Engineering a nanobody against a clostridial stress responsive protein

The target is a stress responsive protein from Clostridia: MIRHIVMWSFPEQAEGADKKANMSKIREALLALRPIIPEILEMEIGEDIGIGRDTWDMVLITCFADAQALNVYQNHPAHKAVSAFVAKVRQNRACVDFTIPPRLGPSIR

The starting nanobody, numbered sequentially along its chain: DVQLVESGGGLVQPGGSLRLSCAASESIAGVSMLAWYRQGPGEQRELVAVILGRSVLLYADSVKGRFTISRDNAKNMVYLLMSNLRPEDTAVYYCNRNGKPPWGQGTQVTVSS

Folding the sequences together gives this model.
């Protein structure tokens, strides 16, 4: 299985909205992908709690069966639309893709 | 199964406007993705505009600022208001839910002088 983790930082203003509004739009858009893209086995979205040093603003944590499933997700039209919006409103992006052992039973979060 | 029927296409000059309509046979309230796609001759079907979740509106870069997607849940309608049309917008336009079959017949939009 593959864990796909993306982190972003955002400017205080972008695309006619403040950081909070843009992050809320991104959360809603990402969550709406779950019922559309069955390759997404797990999805968790976190916002920084604001007490650390050098922290960014938002994290997406996902899981896919293999590299092909990740590729299908990344090339899905709905995902491309979300990614294009995120690219307009974000300051920075970092991504890590790594292998995890296959899961057994209903330990989905 | 929800049937989706597209209408409102036609021949229009460059710079013109059209409103496409999509009638659904059942409620569209709570549908996670309502979208307009288009397919030009010999091309793949591409996403043009989408409503994700309750209120997120996203557009392909090629149509942003010119096209507006909307929904009327009471009438079970999805709309695409197209303005400042260009020859490159010539395609069959499809309304769809959740990016999955079934697909309708589509409605032809032709932008030509």
């Amino acid at each position: 299985m593959i864990r796909h983790i993306v982190m972003w930082s955002f400017p205080e203003q972008a695309e006619g909205a403040d950081k909070k509004a843009n992050m809320s739009k991104i959360r809603e858009a990402l969550l709406a992908l779950r019922p559309i893209i069955p390759e997404i086995l797990e999805m968790e979205i976190g916002e920084d709690i604001g007490i650390g040093r050098d922290t960014w603003d938002m994290v997406l944590i996902t899981c896919f069966a293999d590299a092909q499933a990740l590729n299908v997700y990344q090339n899905h039209p709905a995902h491309k639309a979300v990614s294009a919006f995120v690219a307009k409103v974000r300051q920075n992006r970092a991504c890590v893709d790594f292998t995890i052992p296959p899961r057994l039973g209903p330990s989905i979060r | 199964d929800v049937q989706l029927v597209e209408s409102g296409g036609g021949l229009v000059q460059p710079g013109g406007s059209l409103r496409l309509s999509c009638a659904a046979s059942e409620s569209i309230a709570g549908v996670s993705m309502l979208a307009w796609y288009r397919q030009g001759p010999g091309e793949q079907r591409e996403l043009v505009a989408v409503i994700l979740g309750r209120s997120v509106l996203l557009y392909a870069d090629s149509v942003k600022g010119r096209f507006t997607i909307s929904r009327d849940n009471a009438k079970n309608m999805v709309y695409l208001l197209m303005s400042n049309l260009r020859p490159e917008d010539t395609a069959v336009y499809y309304c769809n839910r959740n990016g999955k079959p079934p697909w309708g017949q589509g409605t032809q939009v032709t932008v030509s002088s």

All structures and binding outcomes here are computed predictions, and none has been measured.

L52D/L58I on the target is a probable large impairment. In the starting binder's CDR2, L52 rests against target A29 and A32, and L58 against target A81, V82 and F85, all in helices. The mutant has no reliable bound position. Placing a charged aspartate on a nonpolar surface is a plausible cause, although the two mutations are not separated. The starting design remains the current lead.

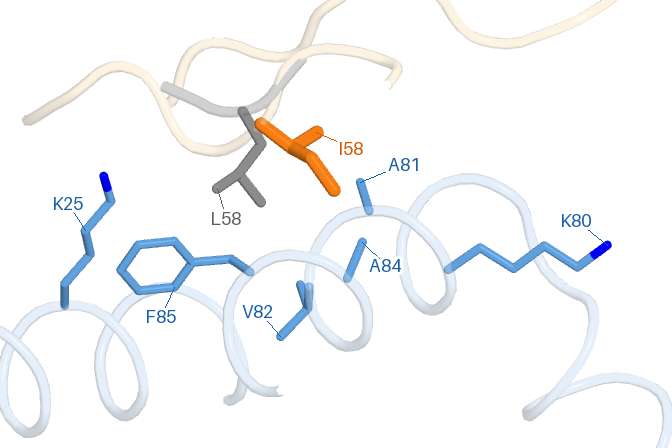
L58I is overlaid on the earlier pose near target A81, V82 and F85, with the old side chain gray, the new one orange and target residues blue. Each close-up shows one of several predicted models, with close polar atoms joined by dashes; some don't hold up in repeat predictions, and the text doesn't count them.

In simulations of the complex, the S32M/L57E/N98D mutant is predicted to bind more favorably than the current lead. In CDR1, S32 only grazes target A32 and P35, whereas the longer, nonpolar methionine lies against both and reaches I36. In CDR2, a faint contact with target K25 becomes a backbone hydrogen bond from E57. In CDR3, D98 stays peripheral, brushing target H76 and P77 as well as I36. The added packing and hydrogen bond may both help, and all three mutations are kept.

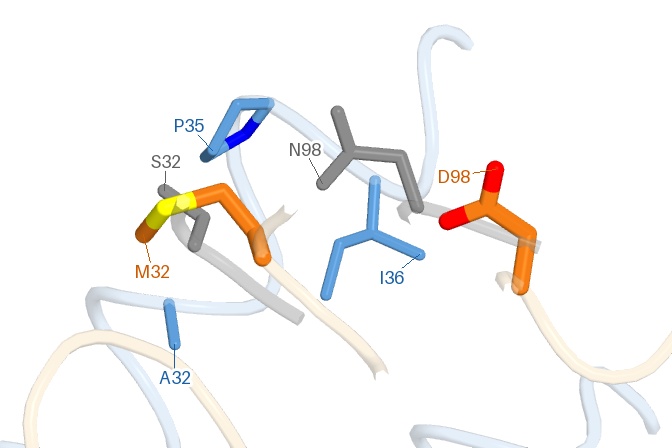
S32M and N98D are shown with target A32, P35 and I36.

If the binder takes on R54K/V56A, its engagement with the target will likely be enhanced. In CDR2, K54 makes a backbone hydrogen bond to target E28, which R54 only skims in the current lead. A56 gives up valine's contact with target K25 but retains E28 and A29, and binder L52 gains target L33. The smaller side chain may let the loop settle closer to the helix. Both mutations are carried forward.

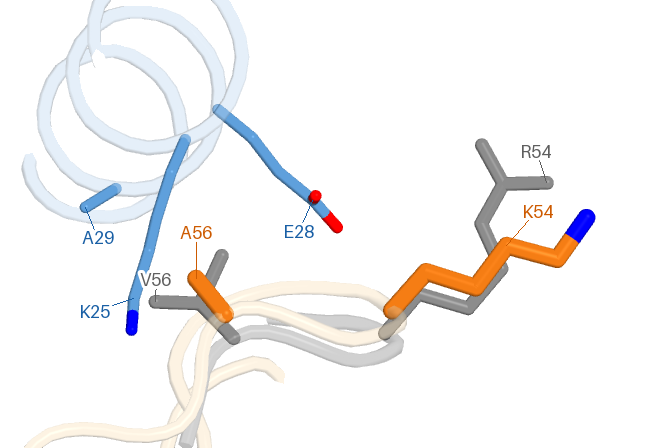
V56A and R54K are shown with target K25, E28 and A29.

S55Q/L58M/D98S is predicted to bind far more weakly than the current lead and is dropped. Beforehand, binder S55 holds target E28 through backbone and side-chain hydrogen bonds, L58 covers target A81, V82 and F85, and D98 makes only light contact. The mutant cannot be placed with confidence. Glutamine may be too long to reproduce serine's bonding geometry, but any of the three mutations could contribute.

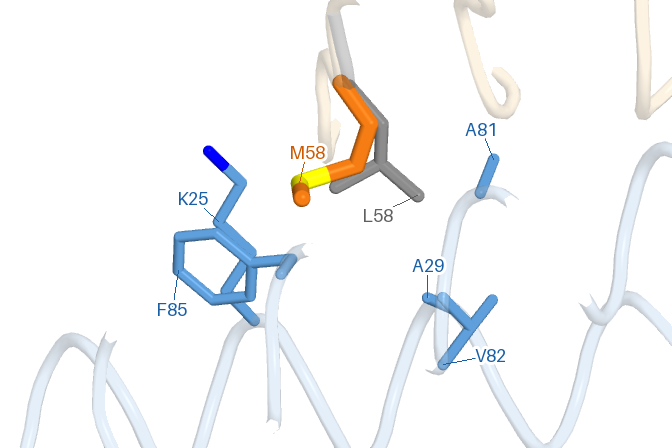
L58M is overlaid on the earlier pose near target A81, V82 and F85.

V50L/L52M/A56E is a probable severe impairment. In the current lead's CDR2, V50 grazes target A81, L52 sits against target A29 and L33, and A56 against target E28 and A29. No dependable complex emerges for the mutant. A glutamate at position 56 would bring bulk and negative charge next to target E28, which may explain part of the loss. None of these mutations is kept.

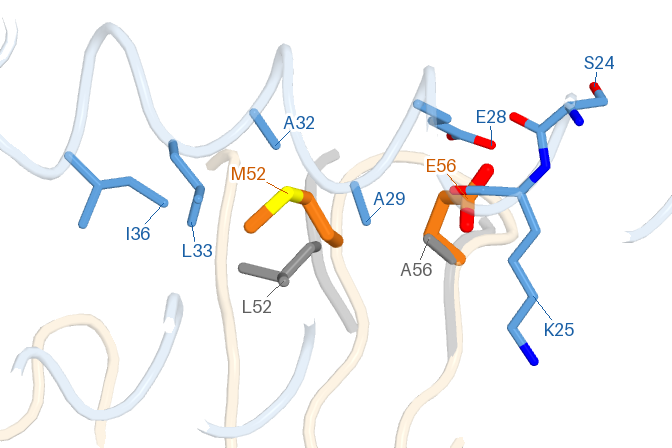
L52M and A56E are overlaid on the earlier pose near target E28, A29, A32 and L33.

In the modelled complex, the L52V mutant binds far less favorably than the current lead. Leucine's contacts with target A29 and L33 give way to an uncertain binding position, and here a single mutation is responsible. Valine is also hydrophobic, but it is shorter and branches nearer the backbone, so this site appears to need leucine's reach and shape. L52 stays.

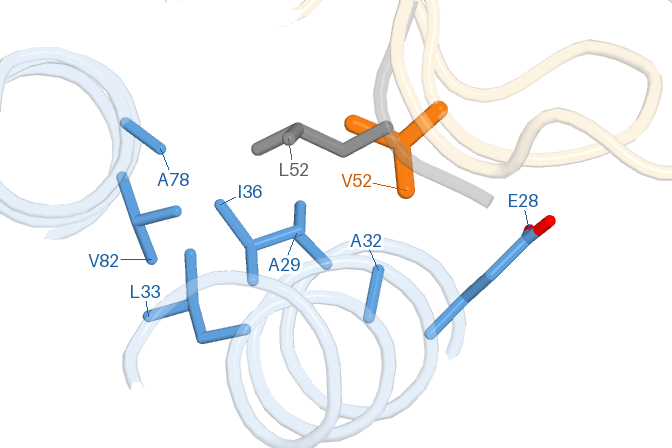
L52V is overlaid on the earlier pose near target A29, L33 and A78.

With L52H/E57Q/L58M, engagement with the target will likely be greatly impaired. The mutations replace both CDR2 leucines that lie against the target helices, along with the residue that makes a backbone hydrogen bond to target K25, and no convincing bound arrangement results. A polar histidine ring may suit target A29 and L33 poorly, consistent with the sensitivity of position 52, though its effect is not isolated. The current lead is unchanged.

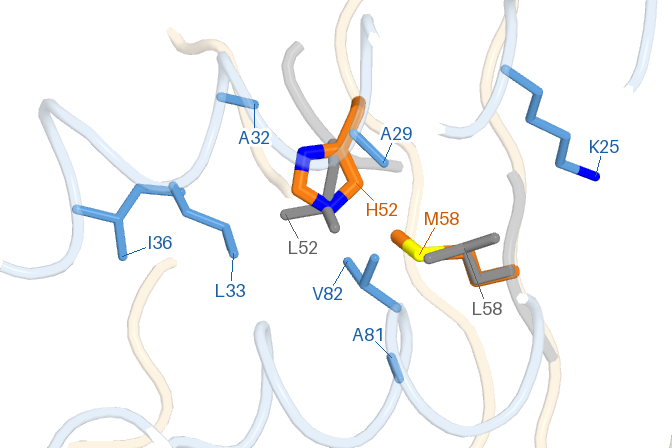
L52H and L58M are overlaid on the earlier pose near target A29, L33, A81 and V82.

Against the current lead, L58I alone is predicted to bind more strongly, and it is adopted. Isoleucine keeps target F85 but loses A81 and V82. Elsewhere, binder Y59 gains a backbone hydrogen bond to target K88, binder M33 trades target I36 for P77, binder L52 loses target L33, and binder D61 approaches the like-charged target E15. These mixed changes do not clearly explain the gain. The result does point to L52D as the likelier problem in the first mutant.

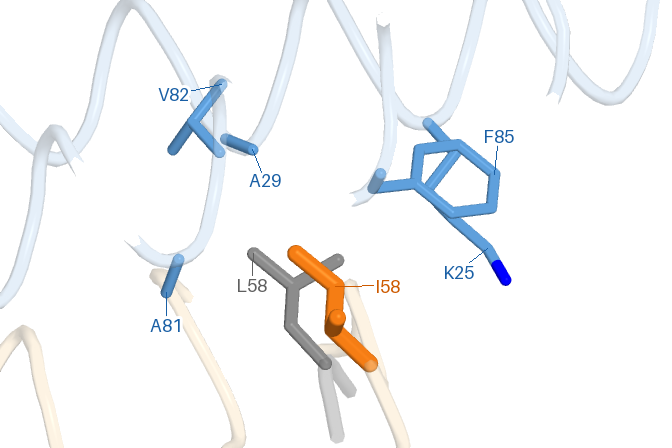
L58I is shown with target A81, V82 and F85.

K100N on the target is a probable impairment. In CDR3, lysine lies against target H76, while the shorter asparagine only brushes H76 and P77. Framework residue L47 gains a contact with target A81, apparently too little to make up for lysine's reach. K100 is retained.

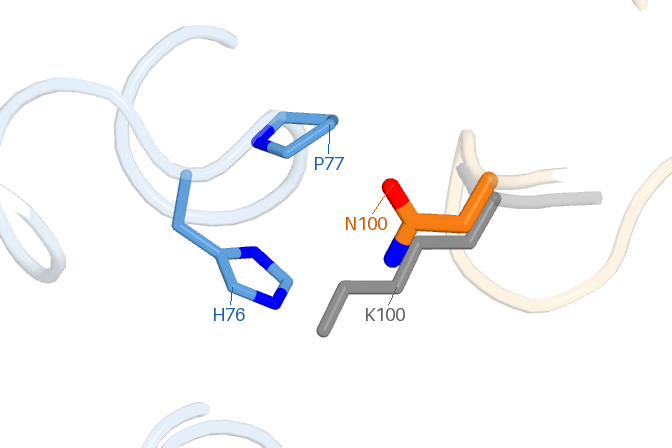
K100N is shown with target H76 and P77.

In simulations, the A29S/A56I mutant is predicted to bind much less favorably than the current lead and is set aside. Binder position 29, in CDR1, has no steady target contact in either form. I56 reaches target K25 in addition to E28 and A29, but neighboring binder S55 loses both hydrogen bonds to target E28. The bulkier side chain probably displaces the loop, adding a contact at the expense of more valuable ones.

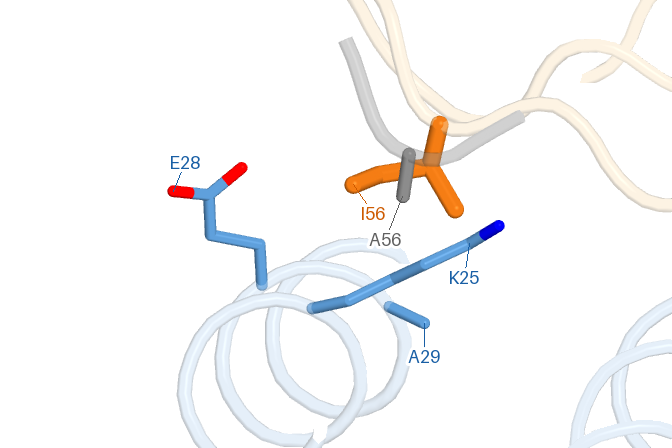
A56I is shown with target K25, E28 and A29.

If the binder takes on G99D, its engagement will likely be enhanced. This CDR3 glycine scarcely meets target P77, whereas aspartate supplies a side chain that rests against the proline. Binder M33, L52 and I58 regain target I36, L33 and A81, respectively. In exchange, binder M32 loses target I36, M33 loses target P77, and Y59 loses its bond to target K88. No salt bridge to D99 appears, so the benefit may come from packing and a reseating of the interface. G99D joins the current lead.

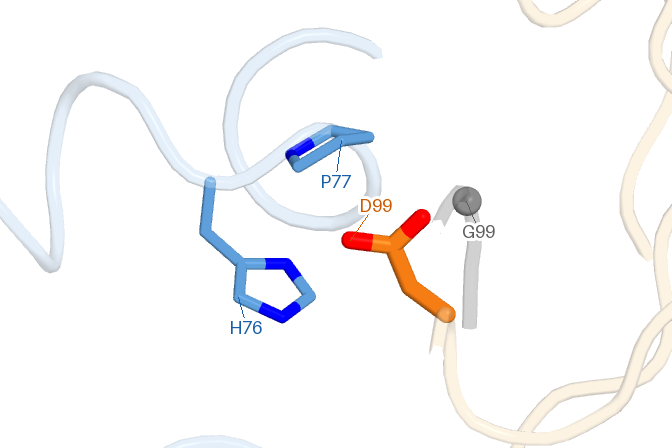
G99D is shown with target H76 and P77.

Compared with the current lead, A29S/K54Q/I58L is predicted to be the stronger binder. S29 still makes no steady contact, Q54 preserves the backbone hydrogen bond to target E28, and L58 meets target A81, V82 and F85, as isoleucine now does too. The one new contact is between binder L52 and target A78. It may account for the gain, but cannot be assigned to any one mutation. All three are carried forward.

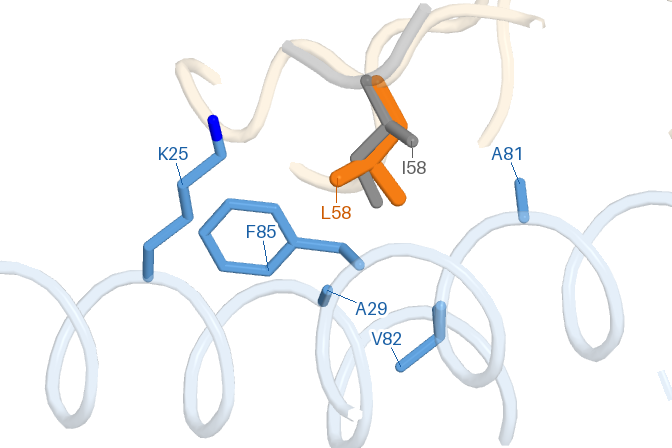
I58L is shown with target A81, V82 and F85.

M32Y/L58I/D99L is a probable large impairment and is not kept. Y32 adds target I36 to A32 and P35, and L99 still rests on target P77. However, I58 retains only target F85, and binder L52 loses target L33 and A78. Poorer CDR2 packing may outweigh the extra CDR1 contact. Since L58I was favorable earlier, either its effect depends on its surroundings or the other mutations drive the loss.

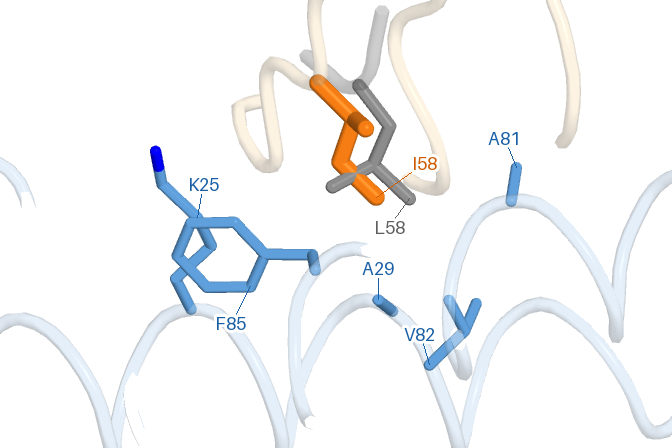
L58I is shown with target K25, A29, A81, V82 and F85.

In the computed complex, the A56V mutant binds far less favorably than the current lead. Valine adds target K25 to alanine's contacts, but binder L52 comes away from target A29, L33 and A78. This single mutation supports the inference that extra bulk at position 56 keeps the rest of CDR2 from seating properly. A56 stays.

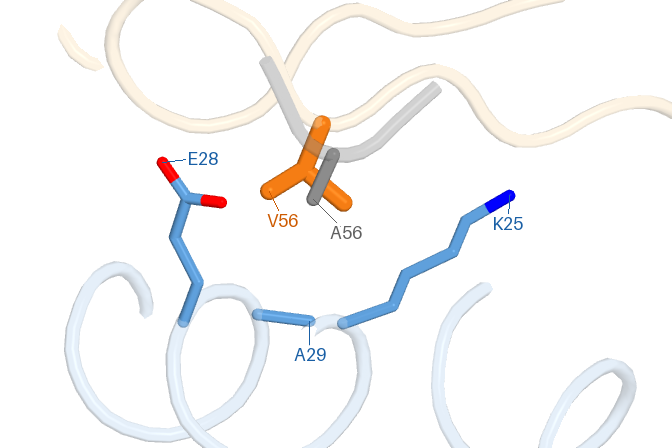
A56V is shown with target K25, E28 and A29.

With S55G, the binder's engagement will likely be severely impaired. Glycine preserves the backbone hydrogen bond to target E28 but has no hydroxyl to make the second bond. Losing that bond is the simplest explanation, and greater loop flexibility may add to the cost. S55 is retained.

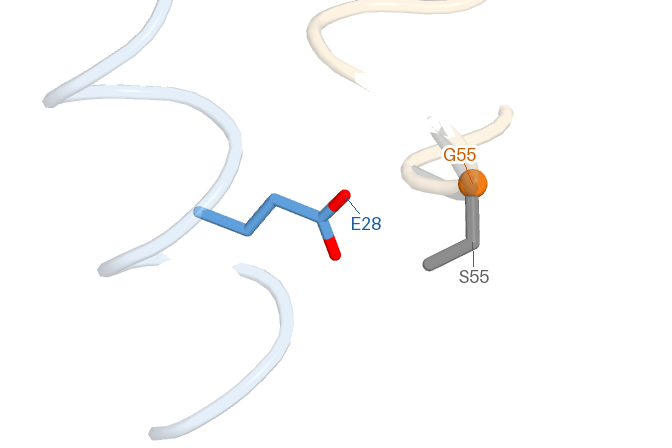
S55G is shown with target E28.

L52F/A56Y/D99S is expected to bind much more weakly than the current lead and is discarded. Aromatic rings replace L52, which fits against target A29, L33 and A78, and A56, which fits against target E28 and A29, while serine shortens the side chain on target P77. The mutant has no trustworthy bound position. Crowding against the target helix is plausible, although the individual effects are unresolved.

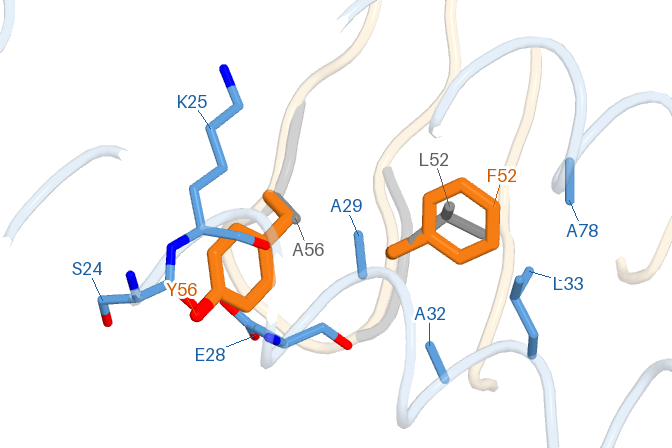
L52F and A56Y are overlaid on the earlier pose near target E28, A29, L33 and A78.

The best design overall carries A29S/S32M/R54Q/V56A/L57E/N98D/G99D and is predicted to bind far better than the starting nanobody, with a confidently modelled interface: DVQLVESGGGLVQPGGSLRLSCAASESISGVMMLAWYRQGPGEQRELVAVILGQSAELYADSVKGRFTISRDNAKNMVYLLMSNLRPEDTAVYYCNRDDKPPWGQGTQVTVSS

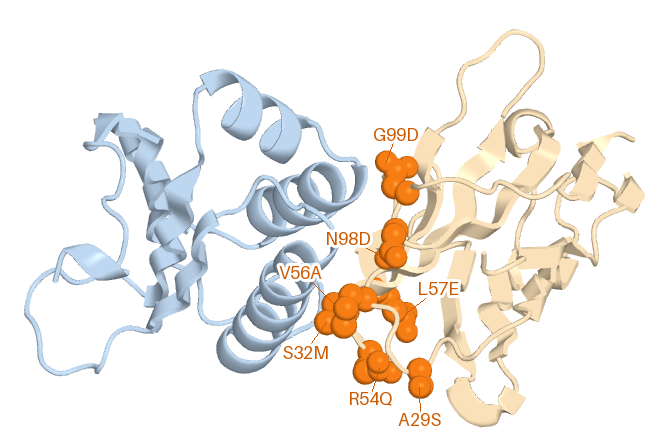
The final complex shows the target in pale blue and the binder in pale orange, with side chains that differ from the start as orange spheres.

The predictions favor a binder whose CDR2 fits closely against the target helices. Three positions have the clearest needs: leucine at 52 for target A29, L33 and A78, serine at 55 to hydrogen bond with target E28, and a small alanine at 56. Position 58 takes leucine or, depending on context, isoleucine against the patch around target F85. Positions 54 and 57 contribute backbone hydrogen bonds to target E28 and K25, and their side-chain preferences are less certain.

Around this core, the favored design places CDR1 M32 and M33 on the nonpolar surface of target A32, P35, I36 and A78. In CDR3, the predictions prefer aspartate to glycine at 99, beside target P77, and lysine to asparagine at 100, near target H76. Framework L47 rests on target P77, and binder D61 and K64 form salt bridges with target K88 and E15, though these positions are never varied. The changes to avoid, on these predictions, are enlarging position 56, removing the hydroxyl at 55 and shortening the leucine at 52. Every mutant with a charged, polar, aromatic or methionine side chain at 52 also fares poorly, though always in the company of other mutations.